Variants of a minibinder against a DUF2019 domain-containing protein

The target was a DUF2019 domain-containing protein from Negativicutes.

Target sequence: MRALEQILEEFVEACLKQEDSLKRGDSKTGNKQYRIINDIRRDLKANPKYGIEKLIPFLEHSSANVRLNTAFCLIPLLPEQARNVLAIVAAGRGAVAFNAKMTLSEWEKGNLKFD

Starting binder sequence: SKNAVTLTYGDNGEPYEVVFSKPGSPDSDYALVLHKGKFVKKHPLSKEAKKLYEKLQKAGSKKKPDPDELYDLFSEIYDVIEREE

This is the structural model for those sequences.
Amino acid sequence: MRALEQILEEFVEACLKQEDSLKRGDSKTGNKQYRIINDIRRDLKANPKYGIEKLIPFLEHSSANVRLNTAFCLIPLLPEQARNVLAIVAAGRGAVAFNAKMTLSEWEKGNLKFD
Amino acid sequence: SKNAVTLTYGDNGEPYEVVFSKPGSPDSDYALVLHKGKFVKKHPLSKEAKKLYEKLQKAGSKKKPDPDELYDLFSEIYDVIEREE
């Protein structure tokens, strides 16, 4: 069984690699990191020992893209806190801010999927 | 004949990219929108959106384009397009 500490490290690493890929316009790498992040979200959600709440400390991570992905994962559990974090990230600049803006827009439209 | 700004955002709403044609090409009056599981469609550009698109093309033509500037300009274009829909 993969340790929780390792899962959390992989989550942060994938978020940082995703952010770098967006700066370089490398959509192939970015989509790979997206899939890794989403797999971790599902693994935490399905794990009888853990839960998606293990990501909560990352809502205050120094990286805006870590905060973005964490907030997305936590929407079902902490919708108001997740909305606030996304709004703050969206007020910044660049790709991460744009992606937070798009995430909020899709959420308002009822288009987000958490399965 | 494309000089595209490719945007990818997380599957919080599914990845997509948007492609703009170069000025003076037959396709310069619209943006192409790609969305996961959806085909390309054209989005007609209003006068306001075209003005912002020209700013985006100028920013993208720099020797070393600033990715933050490109995404910020695209965010403005997205706002105009969404408001006009």

All structures and outcomes below were computed predictions, not measurements.

The first mutant was Y9F+D72V. Binder Y9, in strand 1, lay against target N99 and M102, while binder D72, in helix 2, formed a salt bridge with target R93 and a hydrogen bond to the target G94 backbone. Predicted affinity turned out far lower, and the starting design remained the parent sequence. The mutant could not be placed reliably on the target. Losing the aspartate's polar bonds was a plausible cause, but neither replacement was tested alone.

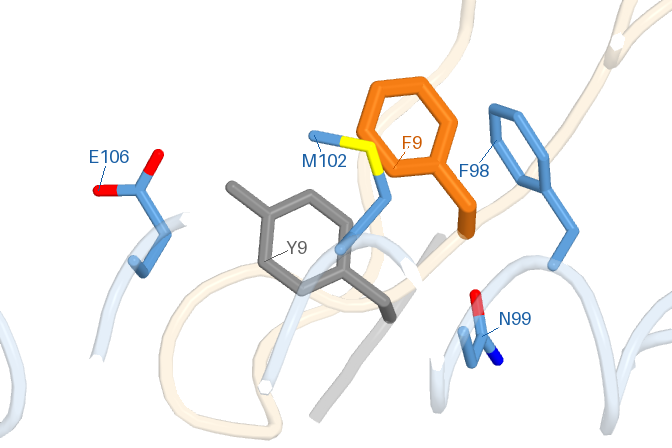
Y9F, with the old side chain in gray, the new one in orange, and target F98, N99, M102 and E106 in blue. Here and below, any dashes link polar atoms that lie close in one sampled model; the text follows the consensus of the predictions, so the two can differ.

G13I+Y16F changed a loop residue and a strand 2 residue, neither in steady contact with the target. The pair was binding-neutral in the prediction and was not kept. Binder I13 reached target M102 and E106, apparently to little net benefit, and binder F16 made no lasting contact.

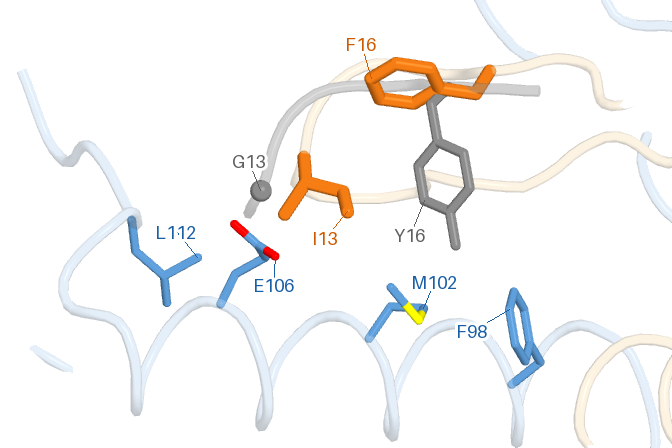
G13I+Y16F with target F98, M102, E106 and L112.

D68Q+Y71Q altered helix 2, where D68 touched target G94 and Y71 covered target G94, A95 and F98. The computed effect on binding was strongly unfavorable, and the pair was dropped. No dependable bound arrangement emerged. Glutamine may have covered this largely nonpolar patch poorly, although the two replacements were not separated.

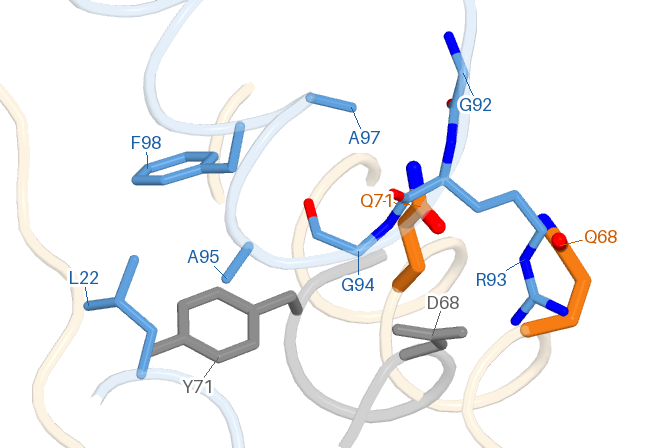
D68Q+Y71Q laid onto the parent's pose, with target L22, R93, G94, A95 and F98.

G10Y replaced a strand 1 glycine that only grazed target Y34. Predicted affinity turned out far higher, and this mutant became the parent sequence. The binder shifted, and Y10 settled among target Q18, L22, G30, Y34 and N99. It hydrogen-bonded to target N31 and the backbone of G30 and N31, while its own backbone bonded to target N99. The ring probably filled an empty pocket whose polar groups could satisfy its hydroxyl. In the new pose, binder Y9 gained the contact with target F98 that binder L7 lost, and binder D11 came near target E106.

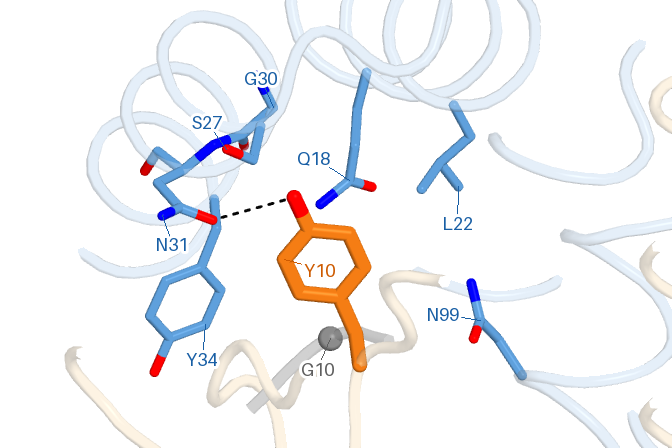
G10Y with target Q18, L22, G30, N31, Y34 and N99.

Next came D11L+P67M. Binder D11, in strand 1, sat against target E106, and binder P67, in helix 2, touched target K23. The pair was a predicted gain for binding and was carried into the parent sequence. L11 still touched target E106, M67 reached target K23 and G25, and binder D68 gained a salt bridge with target K23. Relief of repulsion between two carboxylates, the longer reach of methionine, or both could have been responsible.

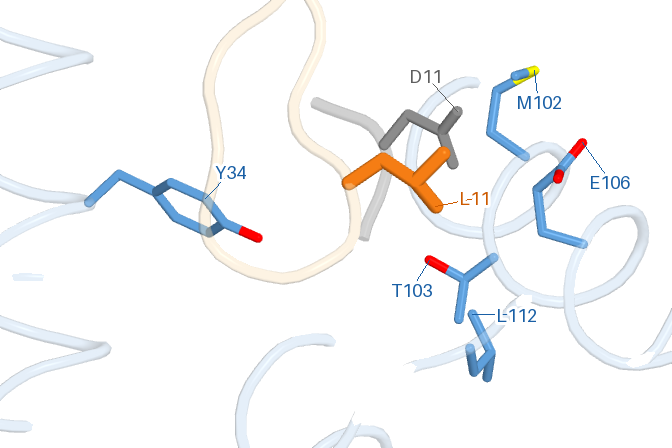
D11L with target Y34, M102, T103, E106 and L112.

E14D shortened a strand 2 side chain that brushed target Y34. Its modelled effect on binding was essentially null, and the parent sequence stood. D14 was just as peripheral and kept the same charge, which probably explained the indifference.

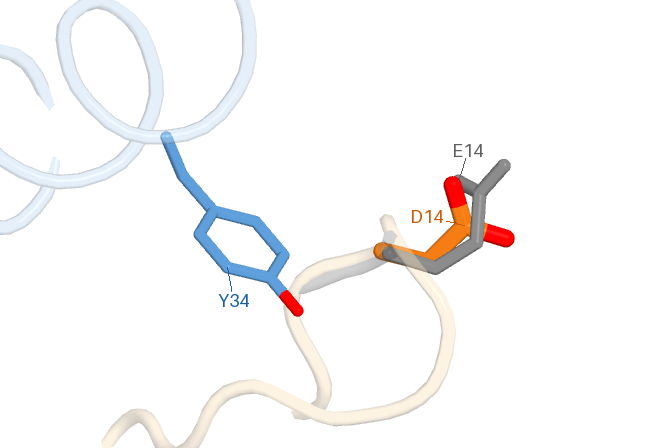
E14D with target Y34.

In P15I+F74I, the old strand 2 proline had rested on target N31 and the helix 2 phenylalanine on target F98. Predicted affinity came out about unchanged, so neither replacement was kept. Each isoleucine retained its predecessor's partner. Elsewhere, binder L11 gained contact with target M102 and binder E82 lost its salt bridge to target K109, so small gains and losses may have cancelled.

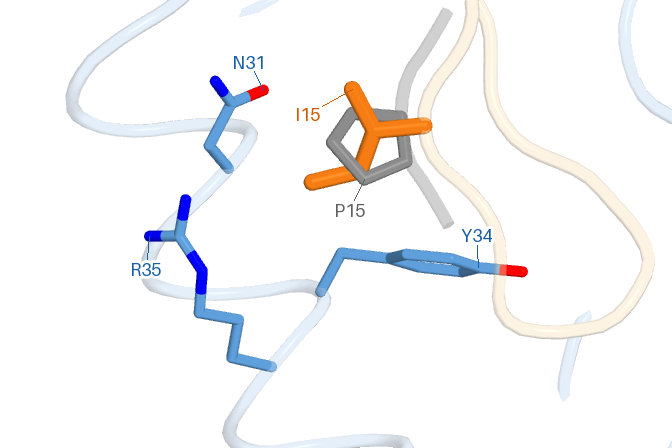
P15I with target N31, Y34 and R35.

E69D changed a helix 2 residue in marginal contact with target R93. It was computed to be binding-neutral and was set aside. D69 formed a salt bridge with that arginine, but such pairs often yield little where water competes for the charges, as it may have here.

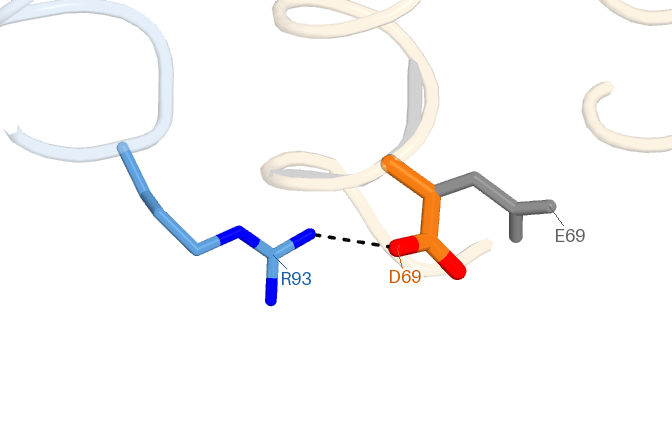
E69D with target R93.

Y9W enlarged the strand 1 ring lying on target F98 and M102. The predicted effect on binding was unfavorable, and tyrosine stayed. W9 kept both partners, but neighbouring binder Y10 no longer packed against target N99. The bulkier indole may have disturbed the seating of the strand.

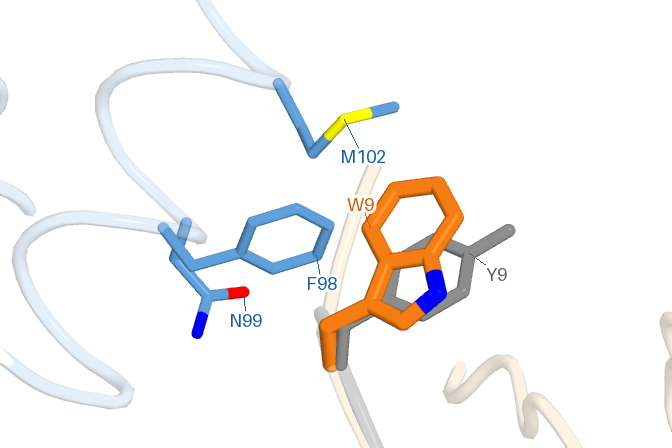
Y9W with target F98, N99 and M102.

E84N replaced a helix 2 residue with no persistent target contact. Expected affinity turned out much the same, and the parent sequence was retained. N84 also stayed clear of the target, presumably too distant to matter.

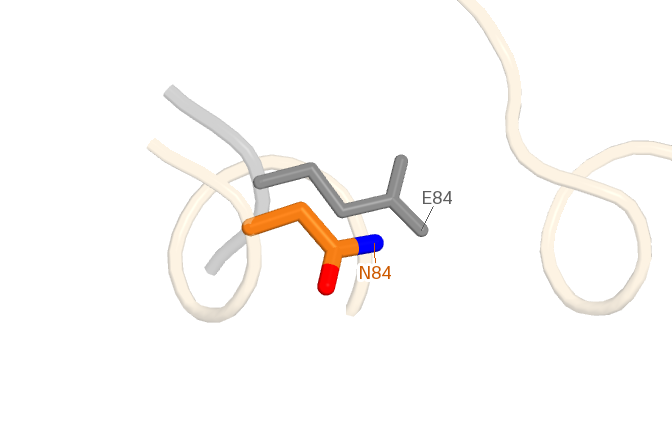
E84N, with no target residue near enough to draw.

Y10V replaced the tyrosine lying among target Q18, L22, G30, N31, Y34 and N99. It was a predicted loss for binding and was discarded. V10 kept only the packing and backbone hydrogen bond with target N99. Valine suits a strand, but it was probably too short to fill the pocket, and it offered no hydroxyl to target N31.

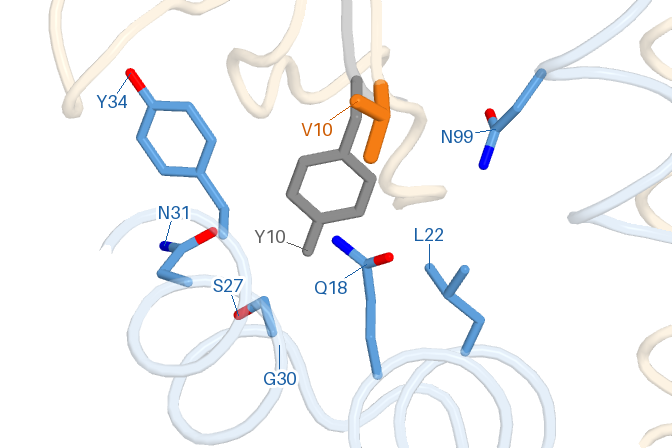
Y10V with target Q18, L22, G30, N31, Y34 and N99.

Y71L exchanged the helix 2 ring that, in this parent, rested on target G94 and A95. The computed effect on binding was strongly unfavorable, so Y71 was kept. Leucine touched the same two residues, but binder M67 lost contact with target K23 and G25. Glycine and alanine leave a shallow surface, which a flat ring probably covered better than a branched side chain.

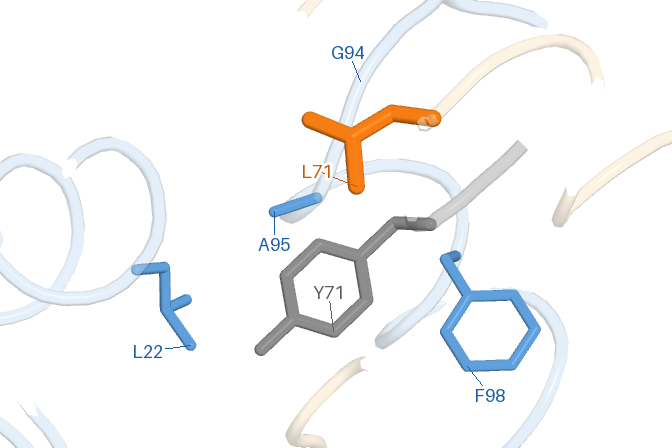
Y71L with target L22, G94, A95 and F98.

D68L replaced the helix 2 aspartate that touched target G94 and formed a salt bridge with target K23. Predicted affinity turned out about unchanged, and the replacement was not adopted. L68 lay against target R93 instead. Either the bridge was worth little or the new packing made up for it.

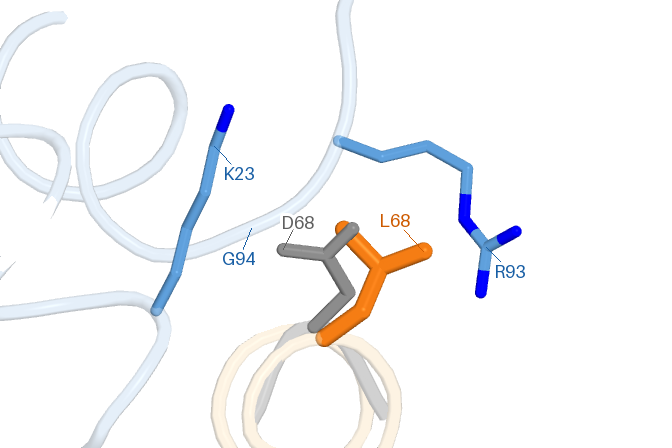
D68L with target K23, R93 and G94.

E69R reversed the charge of the helix 2 residue skimming target R93. It was binding-neutral in the model and went no further. R69 likewise hardly met the target arginine, which suggested that the two charges had room to avoid each other.

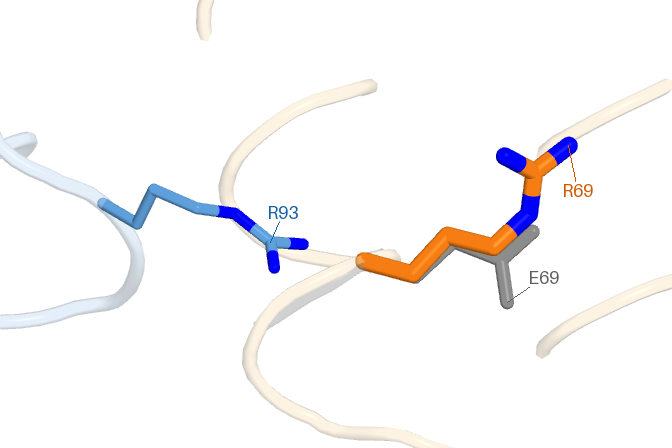
E69R with target R93.

D79E lengthened the helix 2 acid paired with target K101. Its predicted effect on binding was close to null, and D79 stayed. E79 made only glancing contact with the lysine, and binder S75 lost its hydrogen bonds to it as well. These polar links therefore seemed to contribute little.

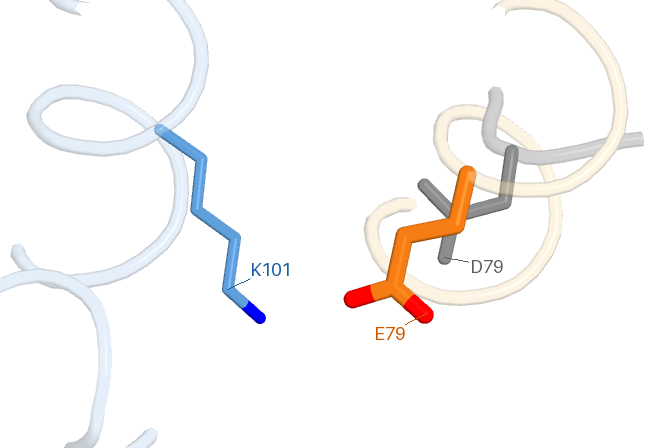
D79E with target K101.

Y10Q+S75D altered both strand 1 and helix 2. Binder Y10 occupied the pocket beside target N31 and Y34, while S75 touched target F98 and hydrogen-bonded to target K101. Predicted affinity turned out far lower, and the pair was dropped. Q10 hydrogen-bonded to target Q18 and kept target Y34 and N99, but lost L22, G30 and N31. D75 formed a salt bridge with target K101, while binder D72 lost its bond to target G94. The new polar bonds apparently did not repay these losses, though each replacement's share was unresolved.

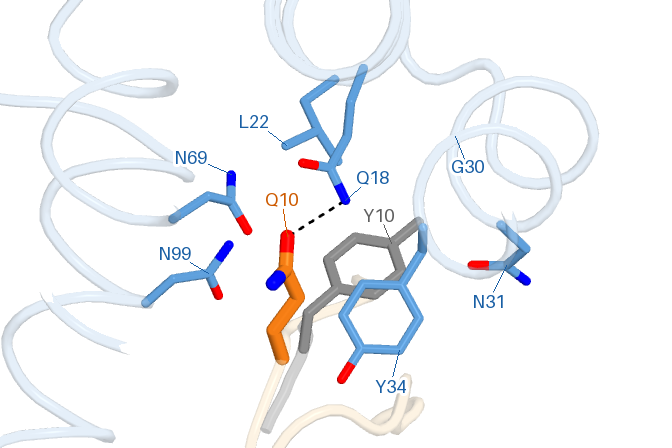
Y10Q with target Q18, L22, G30, N31, Y34 and N99.

Y10M+M67I replaced the same pocket tyrosine along with the helix 2 methionine on target K23 and G25. The pair was a large predicted loss for binding and was not kept. M10 retained only its contact with target Y34 and its backbone bond to target N99. I67 scarcely reached target K23, whose salt bridge to binder D68 disappeared. Poorer packing at either site could have contributed.

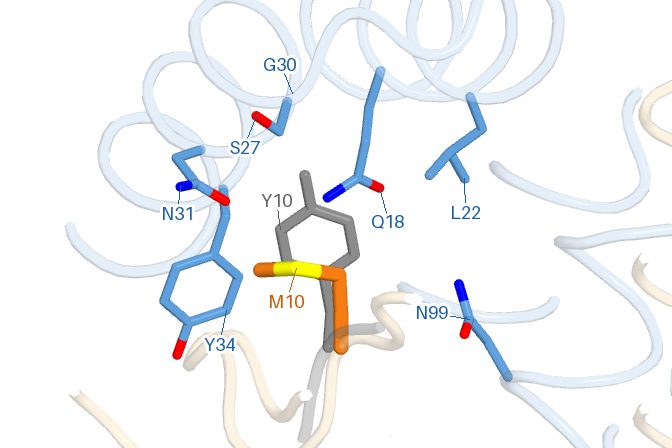
Y10M with target Q18, L22, G30, N31, Y34 and N99.

Y71F removed the hydroxyl from the helix 2 ring over target G94 and A95. The modelled effect on binding was roughly null, leaving the parent sequence as it was. F71 covered both residues and also touched target F98. Set beside Y71L, this suggested that the position needed the ring and could spare the hydroxyl.

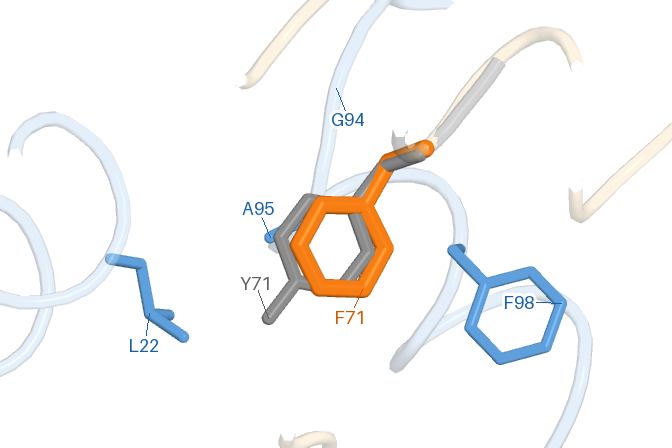
Y71F with target L22, G94, A95 and F98.

F74A trimmed the helix 2 phenylalanine lying against target F98. Predicted affinity turned out higher, and the mutant became the parent sequence. A74 still touched target F98. Binder Y9 gained contact with target N99 and binder L11 with target T103 and L112, while binder Y10 and S75 gave up some contacts. The small side chain may have let strand 1 settle differently, something the still bulky isoleucine in P15I+F74I perhaps did not allow.

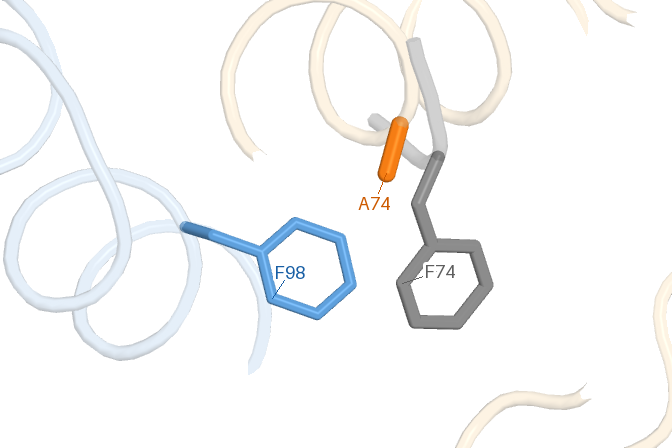
F74A with target F98.

The best design overall was G10Y+D11L+P67M+F74A. It was predicted to bind far better than the start, and its interface was modelled with confidence.

Final binder sequence: SKNAVTLTYYLNGEPYEVVFSKPGSPDSDYALVLHKGKFVKKHPLSKEAKKLYEKLQKAGSKKKPDMDELYDLASEIYDVIEREE

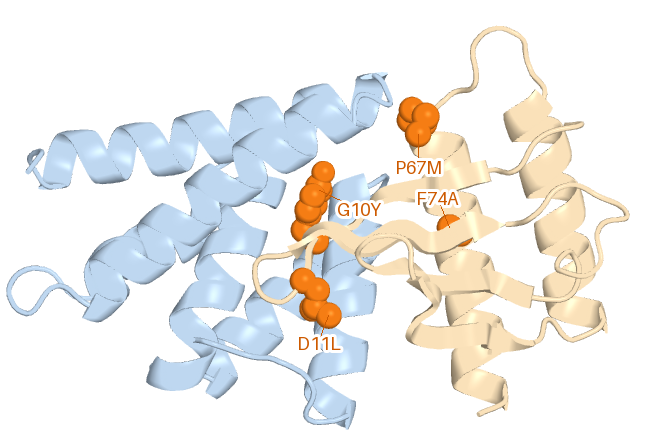
The final complex, with the target in pale blue, the binder in pale orange, and the side chains that differ from the start as orange spheres.

The predictions favored a binder with two aromatic anchors. One was tyrosine at position 10, packed among target Q18, L22, G30 and Y34 and hydrogen-bonded to target N31. The other was tyrosine or phenylalanine at 71, over target G94 and A95. Around target F98 and M102, which binder Y78 also covered, they preferred tyrosine to tryptophan at binder position 9 and alanine to phenylalanine at 74. Leucine at 11, beside target E106, and methionine at 67, on target K23 and G25, were favored as a pair.

The replacements tried at binder positions 14, 68, 69, 79 and 84 made little predicted difference on their own, even when a salt bridge formed or broke. Binder D72, paired with target R93, seemed safer to preserve, although it was only changed alongside Y9F. Above all, the predictions favored avoiding nonaromatic side chains at 10 and 71, and extra bulk at 9.